A nanobody against a bacterial 3-hydroxyacyl-[acyl-carrier-protein] dehydratase: effects of mutations at the modelled interface

The target is 3-hydroxyacyl-[acyl-carrier-protein] dehydratase from Dyadobacter, possibly a single domain of the protein: MFLNSLYTVRSIDQEEGVIMAEIRLDASHPIYRGHFPGMPVTPGVIQLEIVKEIMQQHLGRKLRLKNMRTCKFLQILNPEETPVVNIGIKFTDGEFLEVMSSGSFKETVYFKAQSSYA
The starting binder is a nanobody (VHH) of 123 residues: QVQLVESGGGLVQAGGSLRLSCAASESISSFYAVGWFRQAPGPEREFVATIFLEYGLTYYRNSVKGRFTISRDNAKNTVYLQMNNMKPEDTAVYYCAAVVGSGGSLYDKTTYWGQGTQVTVSS

Here is the predicted structure of the unmutated complex.
Amino acid sequence: MFLNSLYTVRSIDQEEGVIMAEIRLDASHPIYRGHFPGMPVTPGVIQLEIVKEIMQQHLGRKLRLKNMRTCKFLQILNPEETPVVNIGIKFTDGEFLEVMSSGSFKETVYFKAQSSYA
Amino acid sequence: QVQLVESGGGLVQAGGSLRLSCAASESISSFYAVGWFRQAPGPEREFVATIFLEYGLTYYRNSVKGRFTISRDNAKNTVYLQMNNMKPEDTAVYYCAAVVGSGGSLYDKTTYWGQGTQVTVSS
């Protein structure tokens, strides 16, 4: 949905239970319109949708959010200031797919979430 | 149509404090963001502080970090800017601004502005 529209995956590294993706945000995307002058902000729901999209692509599964156990947005993600974001995903596949995810760049963490998917 | 009314401006000595209020005509719990901007005599209105209301995230101009605090009171439909350790360079008209999405849409957002309140910091 947002893949190759709002963001592109620049690189991805995958091990068992771990996905590390580097993405690039498109600051000209229509979702950034209507914000304060000079301050585009990536909505939190979009940051979480990016995690889901990356997992679906690399697991080859359609995922449905079962439970959002925790979710913290720690810094405003402005694509003009931070166009490149590292998406870290740790997951365990059992009755549900249990996921720990984060978005960061250098020393800054923008969000962290713990969630489960069916 | 959202209306925003600023109050709390005035004259203050350098090193002093003021608290600005921005009262909204609608529930701010439905707003995407509320921010403060300022305009001194000169070229343009500059960003001061923003609160992203869904999660309470705040963002500040570097020159005001540690001195200014943005906060909210959802029950009063009001956003505040507490300004401490004020400096003459903080002298400006301060504007409240709000980003409001139609029906919660991420794409259909409008920015509303208040009329402004004068803040003057004497040396």

Residues in both chains are numbered sequentially along the sequences shown, so the nanobody positions do not follow an antibody numbering scheme. The enzyme belongs to bacterial fatty acid synthesis, where it removes water from the growing acyl chain. No measured affinities support the outcomes below: structures and binding calls alike are computed.

The modelled site on the target is largely nonpolar. Its centre is a loop running through H29, R33, G34, H35, F36, P37 and M39, with P30 and I31 in a short helical stretch beside it. Around this lie V41, T42 and P43 in a loop, G44, V45, I46 and Q47 at a helix, F73 in a strand, and L74, Q75 and I76 in the loop that follows. Exposed backbone at several of these residues offers hydrogen-bonding partners as well.

In the starting design, all three CDRs and part of the framework reach this surface. F36 of the target is the hub, touched by A33 in CDR1, F37 in the framework, T50 in CDR2, and A97, V99 and T111 in CDR3. CDR2 also covers the F73 to I76 stretch, mainly through L57, with Y55 on F73 and Y59 on M39 and I76. On the other side, CDR3 places L106 against I31, V45 and I46, Y107 against H29, P30 and I31, and K109 against G34 and H35. The side chains of K109 and T111 hydrogen-bond to the backbone of I31 and G34, respectively. Each design below carries one mutation and is compared with the incumbent, the best design up to that point.

The first design carries T50I, in CDR2. The mutation is predicted to diminish binding, and the starting design remains the incumbent. T50 is a small side chain lying against F36 and M39 of the target. The variant's pose is not modelled reliably, so the contacts of I50 cannot be read. Isoleucine is nonpolar and should suit such neighbours, which makes its larger size the likelier problem.

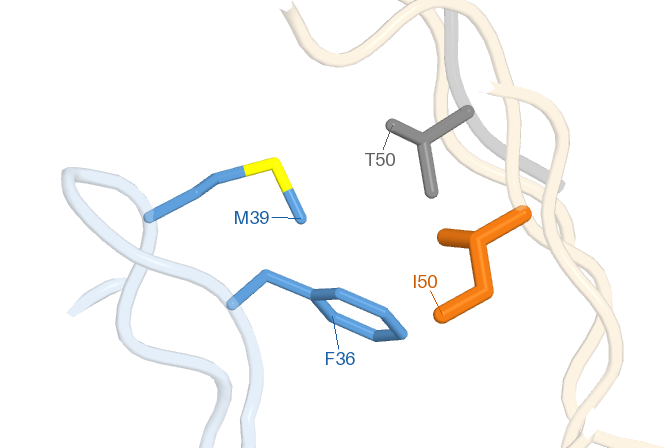
Close-up of T50I, with the old side chain in gray, the new one in orange, and target residues F36 and M39 in blue. These views use one predicted model apiece and draw its polar contacts as dashes; the discussion ignores those that don't recur across predictions.

The next design carries Y107P, in CDR3. This mutation is predicted to be damaging, and the incumbent stays in place. Y107 rests on H29, P30 and I31 of the target, at the edge of the site reached by the far part of CDR3. With proline there, the model gives no dependable placement. A plausible reason is that proline, a small and rigid residue, cannot replace the broad surface of tyrosine.

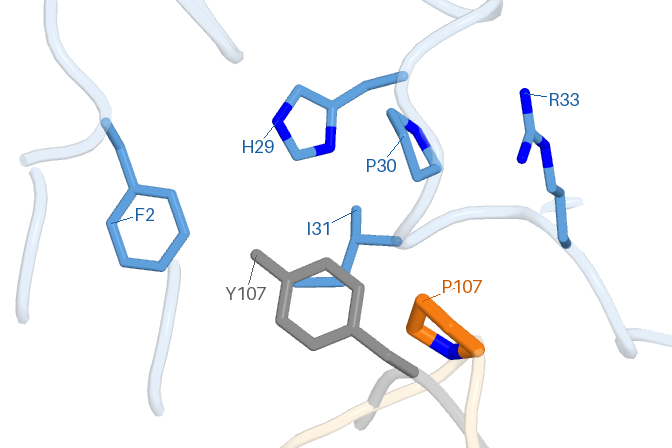
Close-up of Y107P, with the variant laid onto the earlier design's pose and target residues F2, H29, P30, I31 and R33 drawn.

A98F follows, also in CDR3. Binding is predicted to diminish, so the incumbent is kept. In the incumbent, A98 makes only marginal contact with F36 of the target. The position might seem open to a larger aromatic residue that could reach the target's own phenylalanine, yet the variant yields no trustworthy pose. The simplest inference is that phenylalanine is too bulky for the space that alanine occupies.

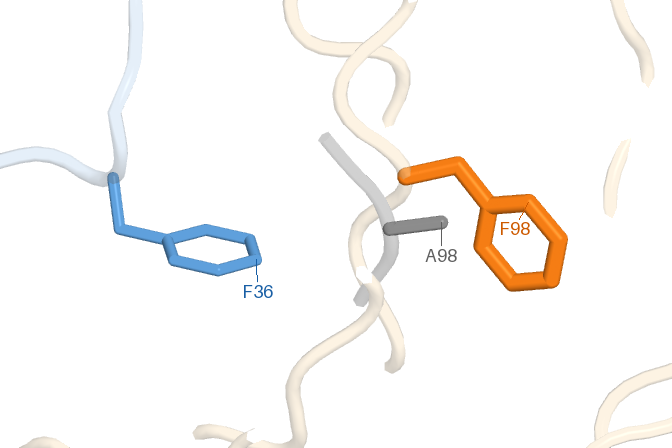
Close-up of A98F, with target residue F36 drawn.

The next design carries T111I, near the end of CDR3. The mutation is predicted to boost binding, and this design becomes the incumbent. T111 touches F36 and hydrogen-bonds to the backbone of G34. I111 gives up that hydrogen bond but packs against both G34 and F36. Elsewhere, Y55 gains packing on G44 and a hydrogen bond to its backbone, while T50 loses its contact with F36, W113 its contact with P37, and Y59 its hydrogen bond to E81 of the target. The gain probably reflects a larger nonpolar side chain beside F36, although the shifts elsewhere may contribute.

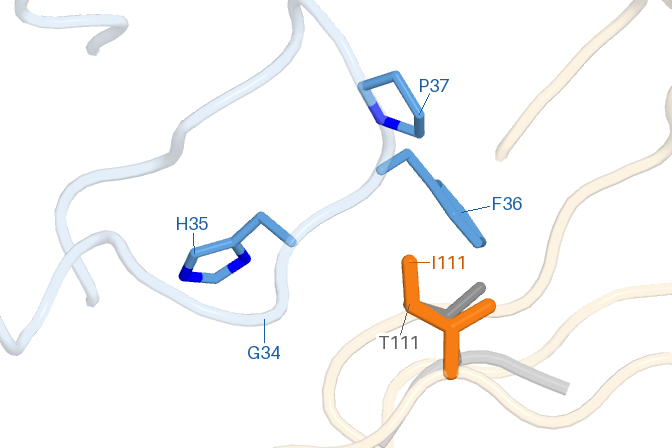
Close-up of T111I, with target residues G34, H35, F36 and P37 drawn.

F52Y, in CDR2, is tested next on the T111I design. It is predicted to be tolerated, with binding about the same, and the incumbent does not change. F52 packs against V41 and I76 of the target, and Y52 keeps both contacts. T50 also regains its contact with F36, without any clear benefit. The two side chains are both aromatic and similar in size, which fits the neutral result; the added hydroxyl appears to bring nothing.

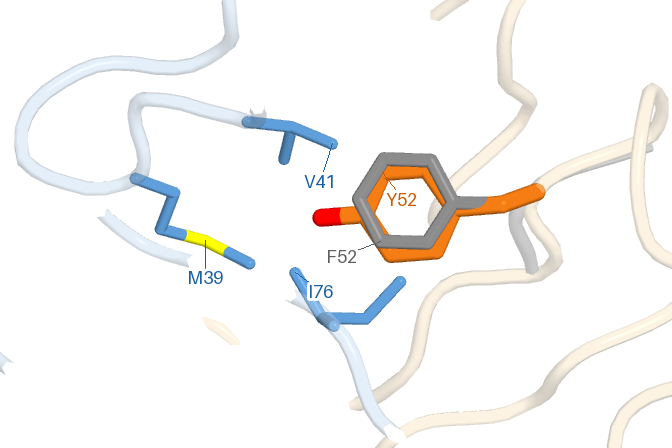
Close-up of F52Y, with target residues M39, V41 and I76 drawn.

G35E places a charged side chain at the end of CDR1. The mutation is predicted to be severely damaging, and the incumbent stands. G35 has no side chain and only grazes F36 of the target. The model finds no reliable arrangement for E35. Glutamate is both bulky and negatively charged, a poor match for a tight spot near an aromatic ring.

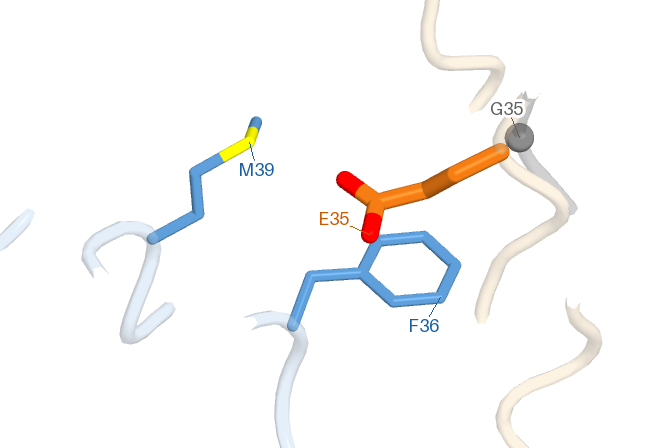
Close-up of G35E, with the variant laid onto the earlier design's pose and target residues F36 and M39 drawn.

The next design carries L57P, in CDR2. Binding is predicted to diminish, and the incumbent is retained. L57 spreads across F73, L74, Q75 and I76 of the target. P57 loses L74 and Q75 and keeps only faint contact with F73 and I76. Here the contacts agree with the outcome: the smaller proline leaves much of this nonpolar patch uncovered.

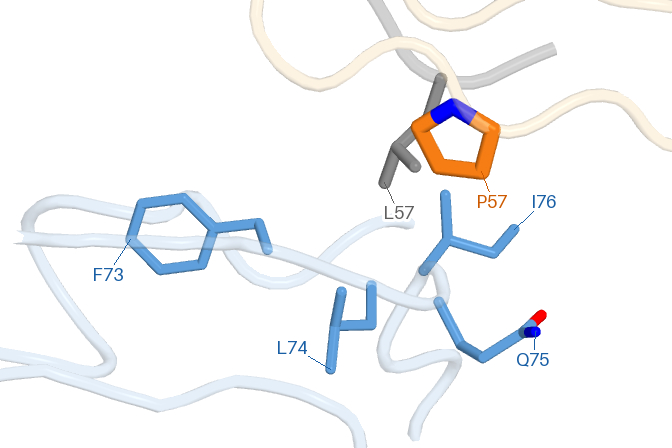
Close-up of L57P, with target residues F73, L74, Q75 and I76 drawn.

Y107M returns to the CDR3 position where proline was tried earlier. This time the mutation is predicted to be tolerated, leaving binding about level and the incumbent unchanged. M107 packs against H29, P30 and I31 of the target, just as Y107 does. Neither the aromatic ring nor the hydroxyl of tyrosine therefore seems essential; a long, largely nonpolar side chain appears to be enough.

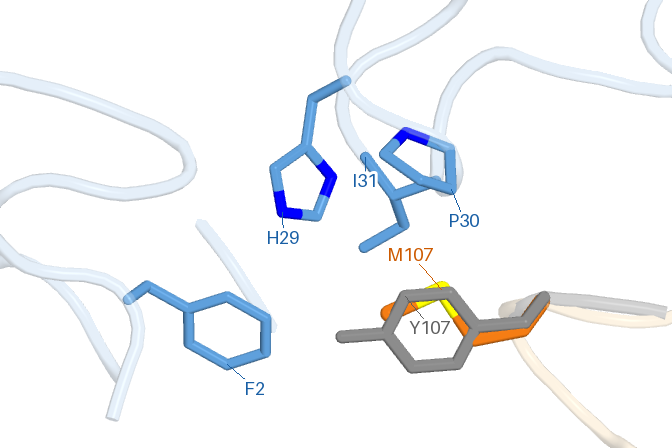
Close-up of Y107M, with target residues F2, H29, P30 and I31 drawn.

A97Q changes a small CDR3 residue that sits directly on F36 of the target. The mutation is predicted to diminish binding by a large margin, and the incumbent holds. The pose of the variant is too uncertain to show what Q97 touches. Glutamine is longer than alanine and polar, so it likely fits poorly where a small nonpolar side chain meets an aromatic one.

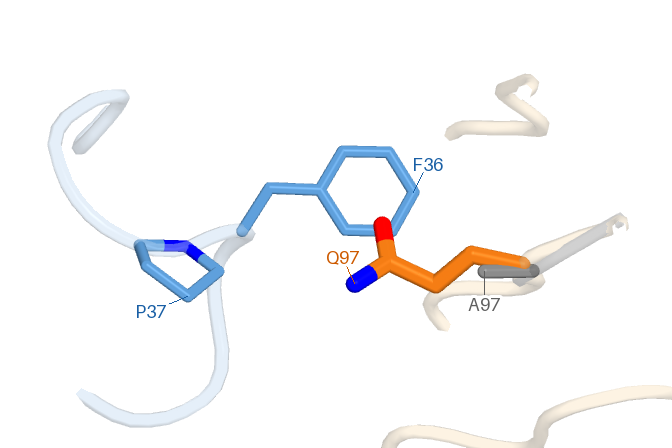
Close-up of A97Q, with the variant laid onto the earlier design's pose and target residues F36 and P37 drawn.

V99W, two residues further along CDR3, is the next design. It is predicted to be strongly damaging and does not displace the incumbent. V99 packs against H35 and F36 of the target. Tryptophan is nonpolar in the main and could in principle stack on either, but no confident arrangement emerges from the model. Its much greater size is the probable obstacle in a space that valine already fills.

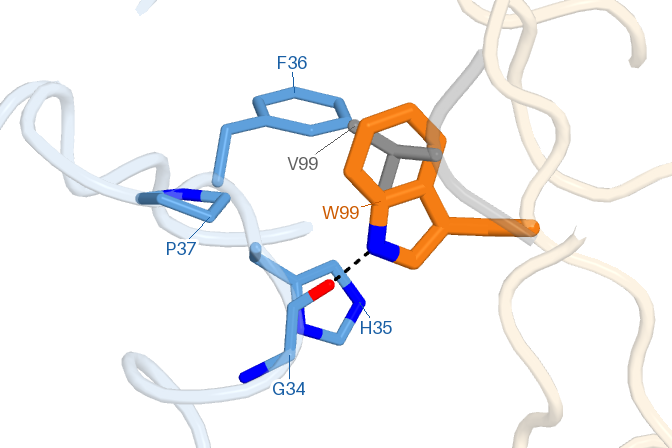
Close-up of V99W, with target residues G34, H35, F36 and P37 drawn.

The next design carries Y55L, in CDR2. The mutation is predicted to be advantageous, and the design becomes the incumbent, now with T111I and Y55L. Y55 packs on G44 and F73 of the target, and its side chain hydrogen-bonds to the backbone of G44 and V45. L55 keeps only the packing on F73. The neighbouring E54, however, now packs on P43 and G44 and hydrogen-bonds to the backbone of V45. One reading is that the smaller leucine makes room for E54 to take over the polar role.

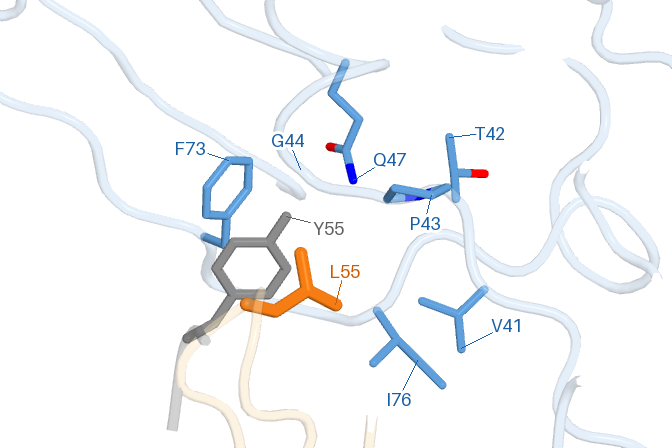
Close-up of Y55L, with target residues V41, T42, P43, G44, Q47, F73 and I76 drawn.

A33M enlarges a CDR1 residue facing F36 of the target. The mutation is predicted to diminish binding greatly, and the incumbent remains. A33 packs on F36 alone, whereas M33 reaches both F36 and H35, and Y32 next to it also gains contact with H35. More contact thus accompanies a much poorer prediction, and the contacts do not explain why. Crowding by the longer methionine is a possible cause, but only an inference.

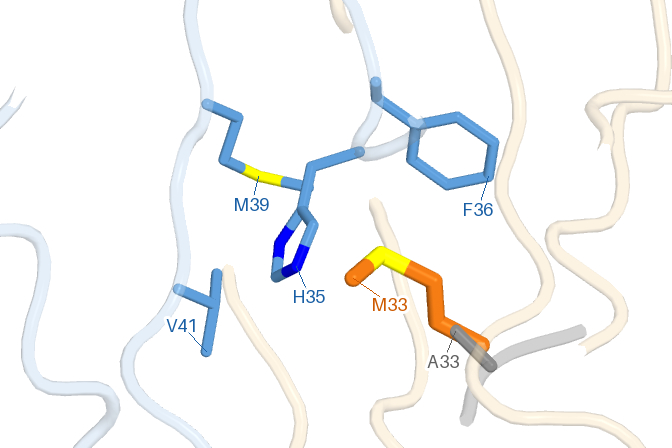
Close-up of A33M, with target residues H35, F36, M39 and V41 drawn.

K109Q alters the CDR3 lysine that packs on G34 and H35 of the target and hydrogen-bonds to the backbone of I31. The predicted effect is heavily damaging, so the incumbent is kept. No dependable pose is available for Q109, and whether any of these contacts survive is unknown. Glutamine can still form hydrogen bonds, but it is shorter than lysine and uncharged, so reach, charge or both may matter here.

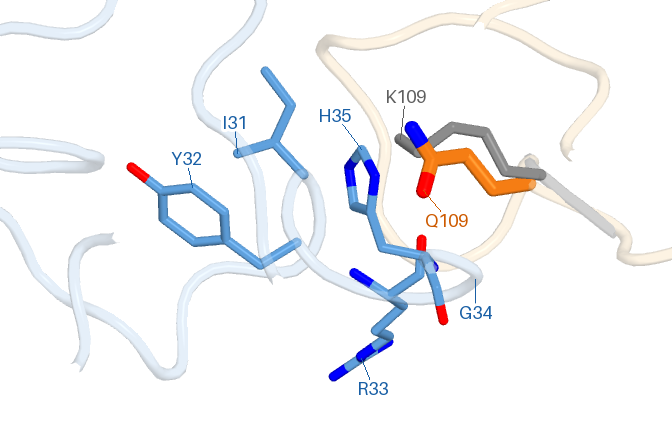
Close-up of K109Q, with the variant laid onto the earlier design's pose and target residues I31, Y32, R33, G34 and H35 drawn.

Y32F, in CDR1, removes a single hydroxyl group. The mutation is predicted to boost binding by a large margin, and the design becomes the incumbent, carrying T111I, Y55L and Y32F. In the previous incumbent, Y32 has only slight contact with P43 of the target. F32 packs against H35, V41 and P43, while E54 loses its packing on G44. Losing the polar hydroxyl likely lets the ring settle more favourably among these largely nonpolar neighbours.

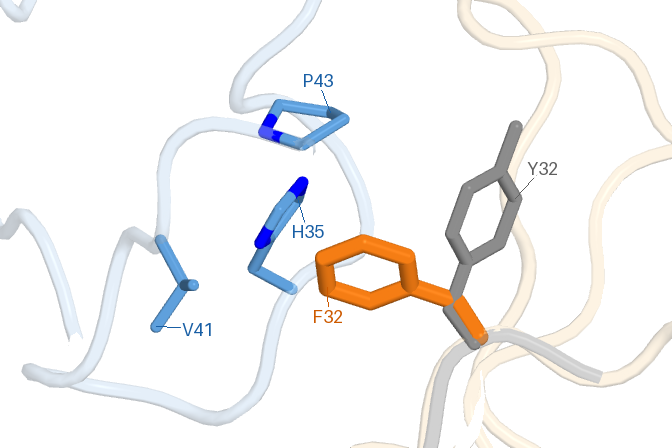
Close-up of Y32F, with target residues H35, V41 and P43 drawn.

L55W revisits the CDR2 position that changed from tyrosine to leucine. The mutation is predicted to be severely damaging, and the incumbent stays. L55 packs on F73 of the target; W55 keeps that contact and adds V41 and G44. At the same time, E54 loses its packing on P43. The wider contact made by tryptophan evidently does not translate into better predicted binding, perhaps because so large a side chain disturbs its surroundings.

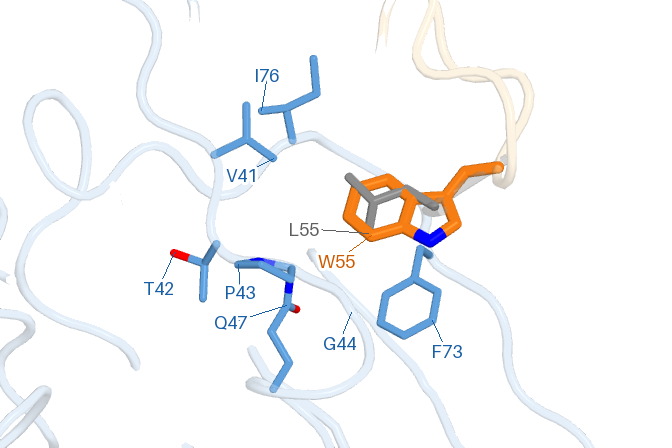
Close-up of L55W, with target residues V41, T42, P43, G44, Q47, F73 and I76 drawn.

L57F puts an aromatic ring at the CDR2 position where proline was tried before. Binding is predicted to diminish sharply, and the incumbent is unchanged. F57 packs on F73, L74, Q75 and I76 of the target, the same residues L57 covers. The differences lie nearby: F32 and E54 both lose their packing on P43, and E54 loses its hydrogen bond to the backbone of G44. The bulkier ring may be what unsettles these neighbours.

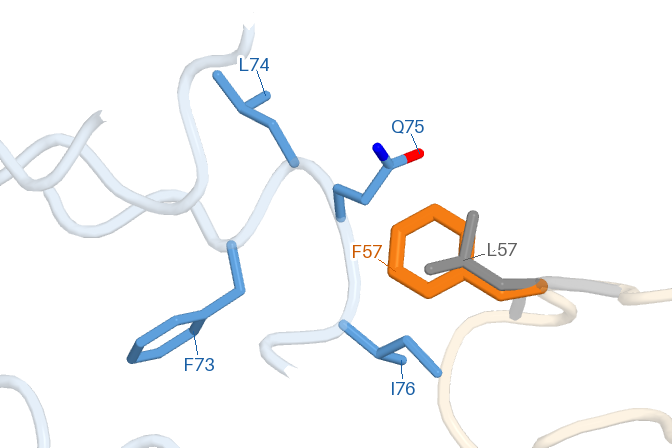
Close-up of L57F, with the old binder laid onto the new pose and target residues F73, L74, Q75 and I76 drawn.

L57Y tests the same position with a ring that also carries a hydroxyl. This mutation too is predicted to be strongly damaging and leaves the incumbent in place. Y57 packs on F73 of the target and hydrogen-bonds to its backbone, but loses L74, Q75 and I76. F52 also loses M39, and E54 loses both its packing on P43 and its hydrogen bond to the backbone of G44. The new polar contact does not appear to compensate for the lost nonpolar coverage.

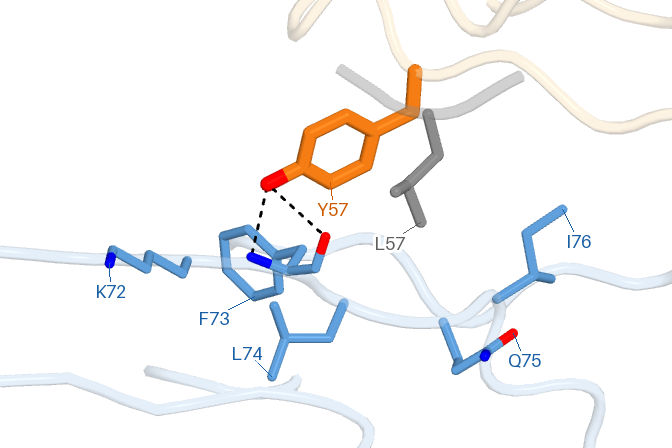
Close-up of L57Y, with target residues K72, F73, L74, Q75 and I76 drawn.

The best design overall is therefore the one carrying Y32F, Y55L and T111I, and its predicted binding is far better than that of the start: QVQLVESGGGLVQAGGSLRLSCAASESISSFFAVGWFRQAPGPEREFVATIFLELGLTYYRNSVKGRFTISRDNAKNTVYLQMNNMKPEDTAVYYCAAVVGSGGSLYDKTIYWGQGTQVTVSS

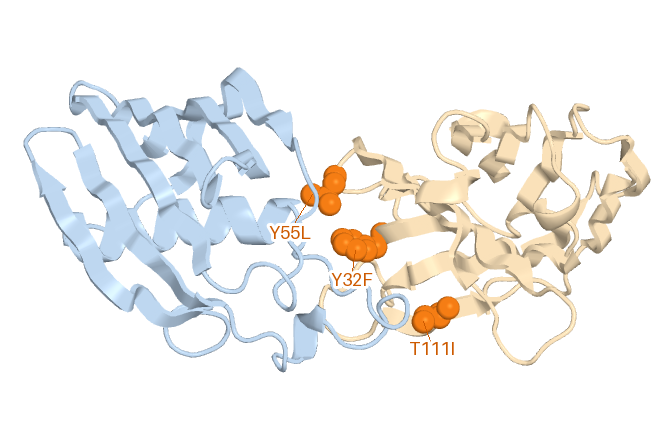
The whole final complex, with the target in pale blue, the binder in pale orange, and the side chains that differ from the start as orange spheres.

In its confidently modelled interface, F32 lies on H35, V41 and P43, I111 on G34, H35 and F36, and L55 on F73. E54 packs on P43 and hydrogen-bonds to the backbone of G44 and V45.

Taken together, the predictions favor a binder that surrounds F36 of the target with compact, mostly nonpolar side chains. Alanine at 33 and 97 and valine at 99 serve this purpose, and the larger replacements tried there are all strongly disfavored. Threonine at 50, alanine at 98 and glycine at 35 likewise appear best left small. Position 111 is the exception, where isoleucine is preferred to threonine.

Around this core, the predictions favor phenylalanine over tyrosine at 32, against H35, V41 and P43. They favor leucine at 57, across F73 to I76, over proline, phenylalanine or tyrosine. At 55, leucine is preferred to both tyrosine and tryptophan, possibly because it leaves E54 free to engage the P43 to V45 stretch; no mutation of E54 itself was tried, so its own contribution is untested. Position 52 accepts phenylalanine or tyrosine, and position 107 accepts tyrosine or methionine but not proline.

Polar groups seem most useful where they meet exposed backbone. Lysine at 109, beside I31, G34 and H35, is the clearest case, since glutamine is strongly disfavored there. The things to avoid are bulk or charge close to F36, proline at 57 and 107, and aromatic rings at 57. Extra contact is not a reliable guide by itself: A33M and L55W both touch more of the target, yet both are predicted to bind much less well.